Scientist: An exposed phenylalanine sits beside a patch of leucines and methionines on our target, a bacterial R3H domain-containing protein. The binder is a 63-residue minibinder that lays two helices across this site.

Target: MSAGTSPQGARELLENMLGHLGFSFTLEEEMRGEDAVLHVRMQNPSRLIGRDGETVDDLQFLLNRMLARADEPAGRVIVDVENFRKEQEAGLLAEIREMVDRVRTAGETVELPPMNAYERRIIHQAFRDDPQVETVSPESPSRLKRIRVRPRRPSAT

Starting binder: DTEKFRKAIASFFEQVKEELKKNGLSKSEIREAFEAVFNIFRSIYPEFPEAIQEILKEFMKKI

Structure prediction before any mutation:
Amino acid sequence: MSAGTSPQGARELLENMLGHLGFSFTLEEEMRGEDAVLHVRMQNPSRLIGRDGETVDDLQFLLNRMLARADEPAGRVIVDVENFRKEQEAGLLAEIREMVDRVRTAGETVELPPMNAYERRIIHQAFRDDPQVETVSPESPSRLKRIRVRPRRPSAT
Amino acid sequence: DTEKFRKAIASFFEQVKEELKKNGLSKSEIREAFEAVFNIFRSIYPEFPEAIQEILKEFMKKI
Repeated sequence: MSAGTSPQGARELLENMLGHLGFSFTLEEEMRGEDAVLHVRMQNPSRLIGRDGETVDDLQFLLNRMLARADEPAGRVIVDVENFRKEQEAGLLAEIREMVDRVRTAGETVELPPMNAYERRIIHQAFRDDPQVETVSPESPSRLKRIRVRPRRPSAT
Repeated sequence: DTEKFRKAIASFFEQVKEELKKNGLSKSEIREAFEAVFNIFRSIYPEFPEAIQEILKEFMKKI
């Protein structure tokens, strides 16, 4: 039985997966809030990152599926190769900036491009405390979903 | 070496299959996971396109 968000269980699974893929690497662990981050340190990281991060995103997706429990979803495990995730986050937020600005200025509801679970988490976290907008993911088993960004409803005074 | 590569991808697929069986995933979720495994190997080992296609066909028949 795989551990949920236990760093030990997630680390062991990732080590086995990377070993089967034939990489030489070391792992560093970090707790970022409730998320466990597994930092992969390796030479020639681009092969594991892939075009636009597609490969590391797929690896992270698989890892989280293998760690999930049917009726108690664990927290999220993040796989970062070198410092790719910091660059990815900045790029994603820049991509949607104009769409979000329309929500702020015109009160529109907008739909963002299809995004995987990690990308959606970045978006939700970036706007969690935003006083003007809120973000909503649809309920769906689909790997890719489109977040809706809309004006935040006033809370009860 | 093609035969070493085929063993490596088979071992990886088996690891994924065993862990996913424990978690009670739907057939749709399992298909997405295998597509992700296939894409990982296509990205990391682009020099073996025919072997990857053959292995994909075999695994997709079982879904």

Colleague: The structures and binding effects may be plausible, but all are computed and none is measured.

Scientist: The first mutant is F12A+A36H+E47Y. Binder Phe12 rests on target Met17, His20, Leu21 and Leu62, Ala36 meets target Asp58, Phe61 and Leu62, and Glu47 pairs with target Arg47. Does binding survive intact?

Colleague: No, it is predicted to weaken greatly. His36 hydrogen-bonds to target Asp58 and touches Phe61, but Ala12 only grazes His20 and the salt bridge disappears. Losing the ring probably leaves a hydrophobic gap, though the three effects cannot be separated.

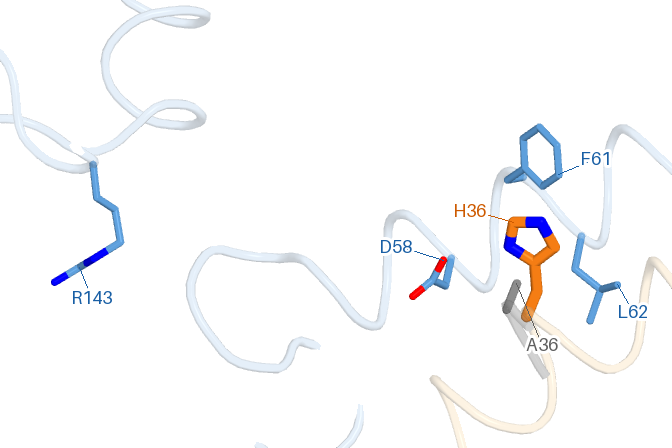
A36H is shown with the old side chain gray, the new one orange, and target Asp58, Phe61, Leu62 and Arg143 blue. The close-ups each come from a single predicted structure, whose polar contacts are dashed; the discussion ignores those that don't recur across predictions.

Scientist: Back on the starting binder, Val16 touches target Met66, Glu29 grazes Arg65, and Ile40 nestles among Leu21, Thr55, Asp58 and Leu59. What happens to affinity with V16Y+E29Y+I40S?

Colleague: Predicted affinity falls sharply, and no reliable bound arrangement emerges. Serine may be too small and polar to replace Ile40, or Tyr16 too bulky, but both are guesses.

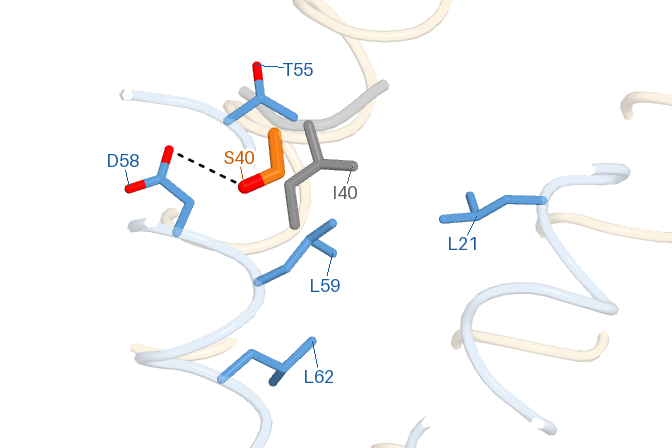
I40S is shown with target Leu21, Thr55, Asp58 and Leu59.

Scientist: Binder Gln15 only brushes target Leu13, Asn16, Met17, His20 and Met66. Is Q15L likely to hurt the interaction?

Colleague: No, it is expected to help. Leu15 settles against target Leu13, Asn16 and Met17, although binder Ile40 loses Thr55. Leucine probably suits this largely nonpolar surface better than an amide, which must shed water to be buried. This becomes the running best.

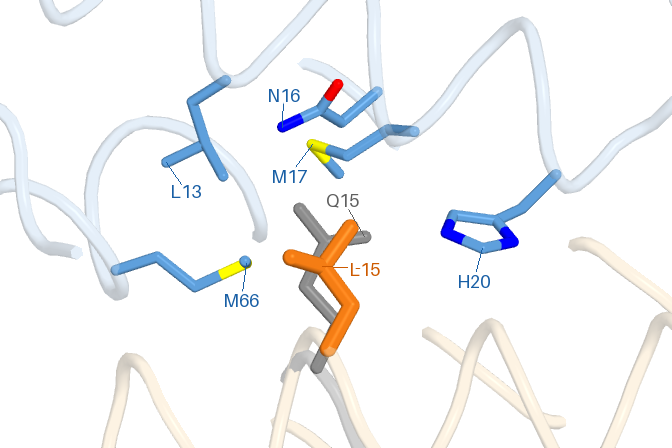
Q15L is shown with target Leu13, Asn16 and Met17.

Scientist: What does F12L do to affinity, replacing the binder ring that lies on target Met17, His20, Leu21 and Leu62?

Colleague: It leaves predicted affinity about the same. Leu12 keeps all but Leu62, so a smaller hydrophobic side chain apparently suffices. The running best keeps Phe12.

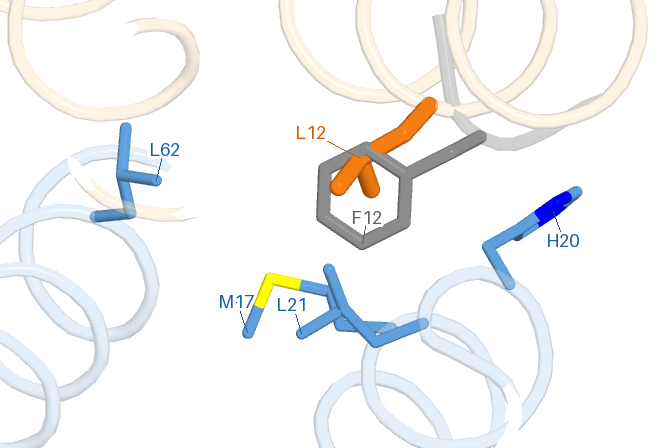
F12L is shown with target Met17, His20, Leu21 and Leu62.

Scientist: Binder Ala33 lies just within reach of target Phe61, Leu62 and Arg65. Is A33N a gain-of-affinity substitution?

Colleague: No, it reduces computed affinity. Asn33 hydrogen-bonds to target Arg65, but binder Glu32 loses its salbridge partner, that same arginine, along with target Phe61 and Arg143. The new bond may not repay the disturbance to its neighbour.

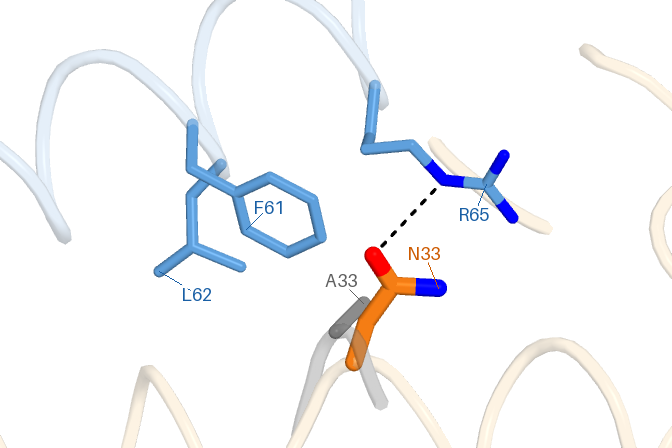
A33N is shown with target Phe61, Leu62 and Arg65.

Scientist: Binder Ala8 skims target His20. Does A8S disrupt the association?

Colleague: No, modelled association is essentially unaffected. Ser8 hydrogen-bonds to the backbone of target His20, perhaps merely replacing a bond to water. It is not carried forward.

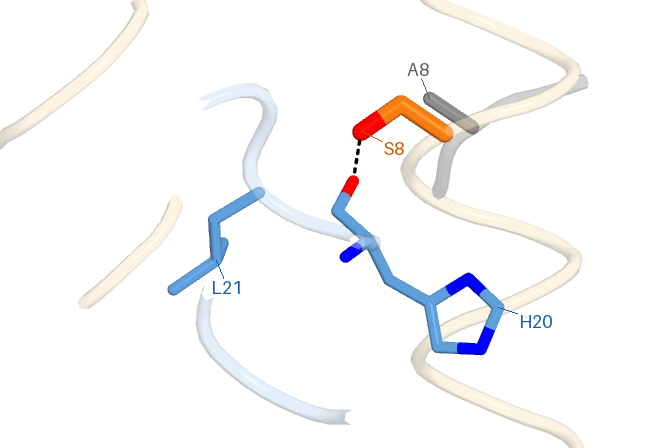
A8S is shown with target His20 and Leu21.

Scientist: Binder Glu29 has only glancing contact with target Arg65. Does binding survive E29L intact?

Colleague: Yes, it is predicted to stay intact. Leu29 hardly reaches Arg65 either, so it probably has little surface to bury. Binder Leu15 and Asn23 pick up contacts without evident benefit, and Glu29 stays.

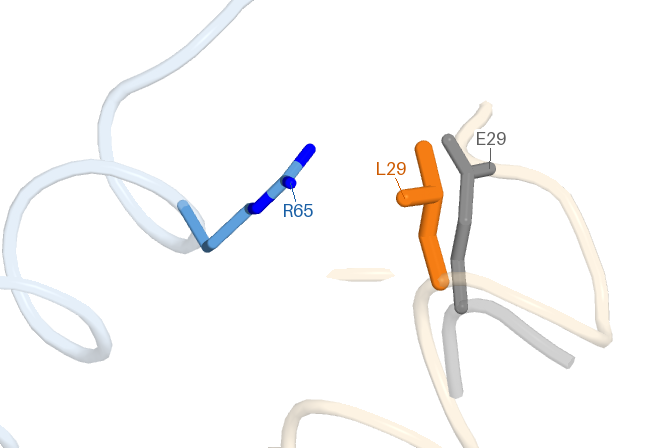
E29L is shown with target Arg65.

Scientist: Binder Glu19 lies against target Leu13 and Met66, Leu20 against Arg65 and Met66, and Lys22 against Ser2. What happens to affinity with E19L+L20Y+K22S?

Colleague: Computed affinity falls steeply. Leu19 keeps both partners, but Tyr20 scarcely touches its own, Ser22 has no lasting contact, and binder Asn23 loses its bond to the target Arg65 backbone. Tyrosine may fit poorly where leucine did, though no mutant isolates it.

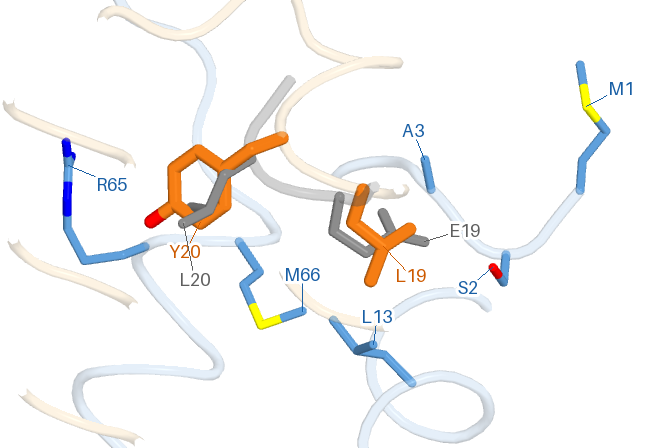
E19L+L20Y is shown with target Leu13, Arg65 and Met66.

Scientist: Returning to binder Ala33, near target Phe61, Leu62 and Arg65, is A33F likely to hurt?

Colleague: Yes, the prediction is that it hurts. Phe33 presses on target Leu62 and Arg65, while binder Val16 loses Leu62 and Met66, and binder Leu20 loses Arg65. With polar and aromatic replacements both faring worse, this position seems to need a small residue.

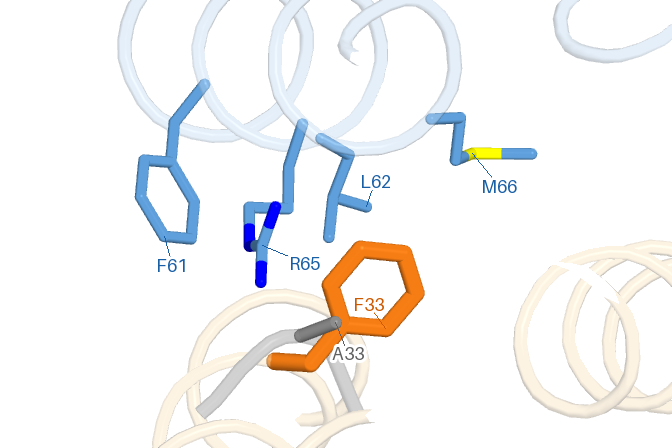
A33F is shown with target Phe61, Leu62, Arg65 and Met66.

Scientist: Binder Glu32 touches target Phe61 and Arg143 and pairs with Arg65. Binder Ala36 meets Asp58 and Phe61, while Tyr45 bonds to the target Leu21 backbone and touches Arg47. What does E32D+A36V+Y45H do to affinity?

Colleague: It leaves modelled affinity roughly where it was. Val36 keeps alanine's partners, Asp32 disengages, and His45 makes only faint contact. The contacts don't explain why these losses cost so little. None of the three is kept.

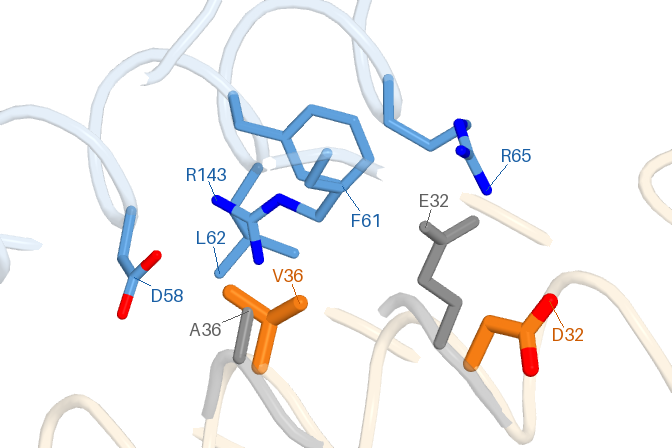
E32D+A36V is shown with target Asp58, Phe61, Arg65 and Arg143.

Scientist: Binder Glu19 contacts target Leu13 and Met66, Lys22 contacts Ser2, and Ser28 has no stable partner. Does E19N+K22A+S28E gain affinity?

Colleague: No, predicted affinity is about unchanged. Asn19 retains only Met66, and neither Ala22 nor Glu28 engages the target. The contact with target Ser2 looks dispensable, and the running best stands.

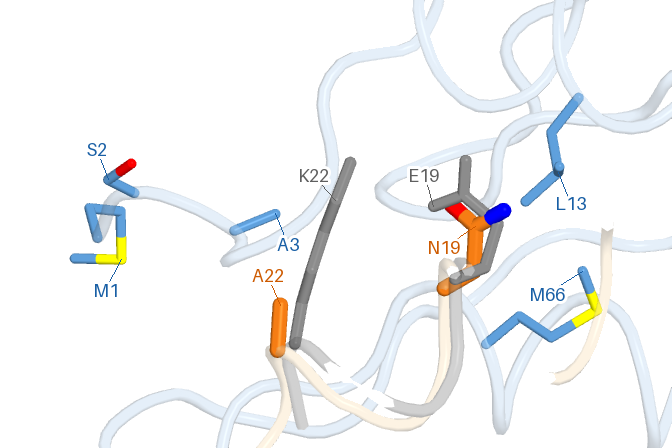
E19N+K22A is shown with target Ser2, Leu13 and Met66.

Scientist: Does E19S alone, shortening that side chain beside target Leu13 and Met66, disrupt the association?

Colleague: No, association is expected to hold. Ser19 also keeps Met66 and gives up Leu13, suggesting that the glutamate's charge contributes little. It is not adopted.

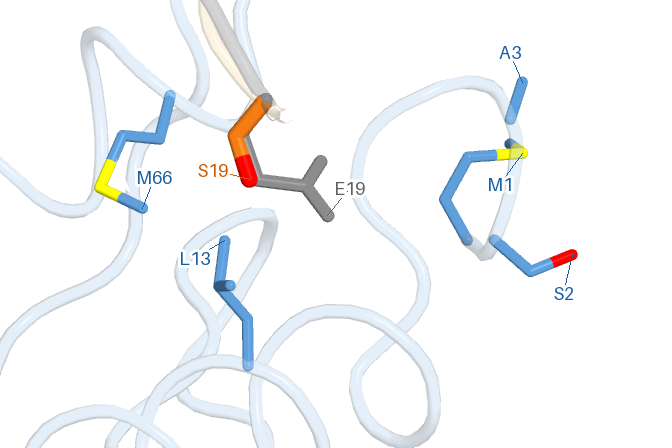
E19S is shown with target Leu13 and Met66.

Scientist: Besides Glu19 on target Leu13 and Met66, the binder has Leu25 in a loop against Arg65, and Asn39 just reaching Asp58. Does binding survive E19L+L25Y+N39R intact?

Colleague: Yes, and it is predicted to improve. Leu19 keeps the same partners. Tyr25 hydrogen-bonds to the backbone of target Arg65 and Ala68 and lies against Arg65 and Ala70, while Arg39 forms a salt bridge with target Asp58. Binder Leu15 trades Asn16 and Met17 for Met66. Tyrosine offers both a ring and a hydroxyl, and arginine both reach and opposite charge, so they plausibly secure the patch's edges, though neither is tested alone. All three join the running best.

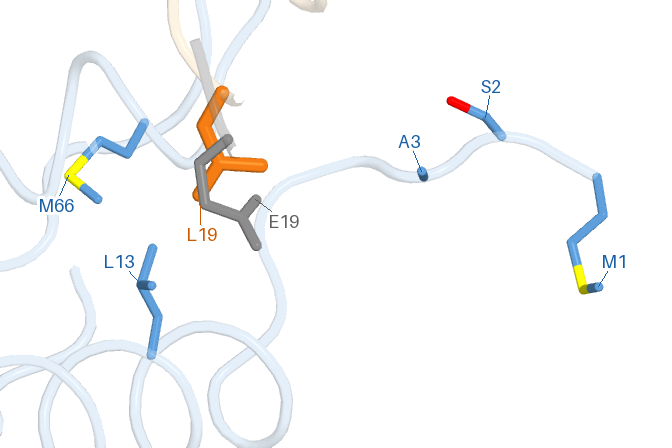
E19L is shown with target Leu13 and Met66.

Scientist: Binder Ser11 lightly touches target His20. What happens to affinity with S11A?

Colleague: Computed affinity holds steady. Ala11 touches His20 just as lightly, so the hydroxyl appears unimportant. Ser11 remains.

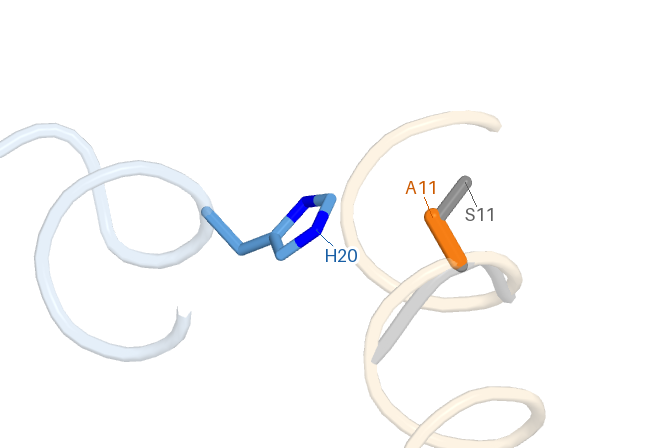
S11A is shown with target His20.

Scientist: Binder Leu19 now sits on target Leu13 and Met66. Is L19I likely to hurt?

Colleague: No, the modelled interaction stays much the same. Ile19 keeps only Met66, as asparagine and serine do, which points to a tolerant position. Leu19 is retained.

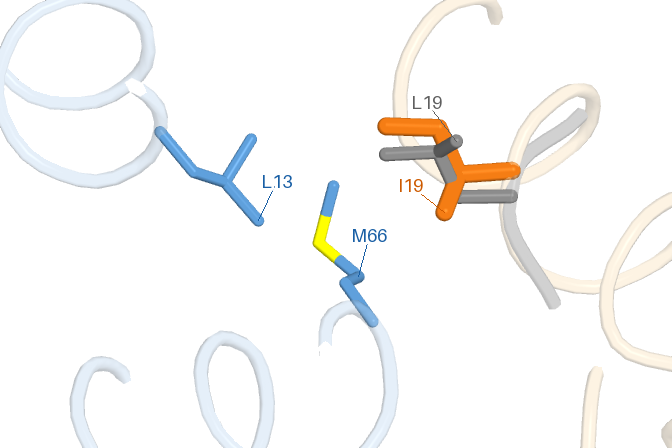
L19I is shown with target Leu13 and Met66.

Scientist: Binder Ala36 currently meets target Asp58, Phe61 and Leu62. What does A36I do to affinity?

Colleague: It leaves predicted affinity about level. Ile36 meets the same residues, while binder Glu32 loses Phe61 and Val37 loses Leu62. The extra bulk may just take over surface its neighbours covered, and it is not kept.

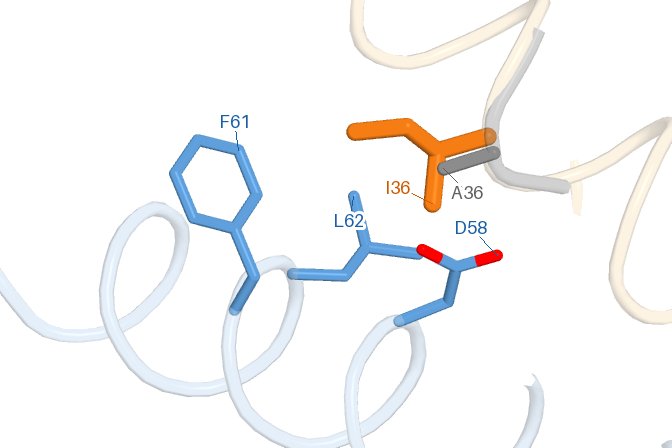
A36I is shown with target Asp58, Phe61 and Leu62.

Scientist: Which design is best overall?

Colleague: The one carrying Q15L+E19L+L25Y+N39R, which is predicted to be far better than the start and has a confidently modelled interface.

Final binder: DTEKFRKAIASFFELVKELLKKNGYSKSEIREAFEAVFRIFRSIYPEFPEAIQEILKEFMKKI

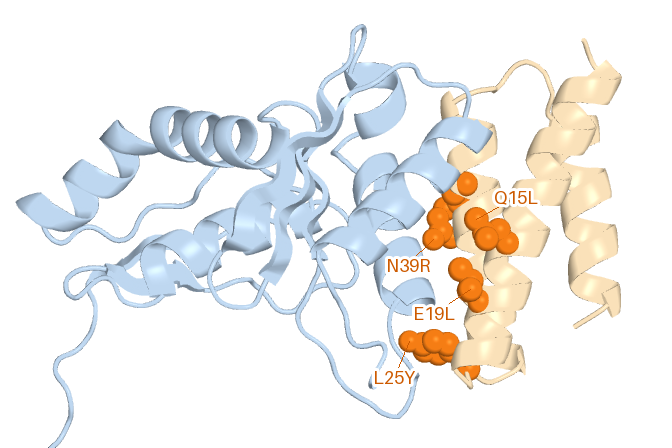
The final complex shows the target in pale blue and the binder in pale orange, with side chains that differ from the start as orange spheres.

Scientist: So what does this target want from a binder?

Colleague: The predictions favor a hydrophobic centre. Binder Phe12 covers target Met17, His20 and Leu21, and leucine serves about as well there. Binder Leu15, Val16, Leu19 and Leu20 gather around target Met66, with Q15L the only substitution that helps when tried alone. On the second helix, Val37 covers target Leu62, and Ile40, Phe41 and Ile44 surround target Leu21.

Around that centre, they favor polar groups with matching partners: binder Asn23 and Tyr25 bonding to the target backbone near Arg65 and Ala68, and binder Arg39 facing target Asp58. An added hydrogen bond does not guarantee a gain, as A8S and A33N show.

They also favor keeping binder position 33 small, whereas position 19 accepts varied side chains and position 36 tolerates valine or isoleucine. Avoid cutting Phe12 to alanine, making Ile40 small and polar, or putting tyrosine at binder position 16 or 20, bearing in mind that these warnings come only from mutants with several substitutions.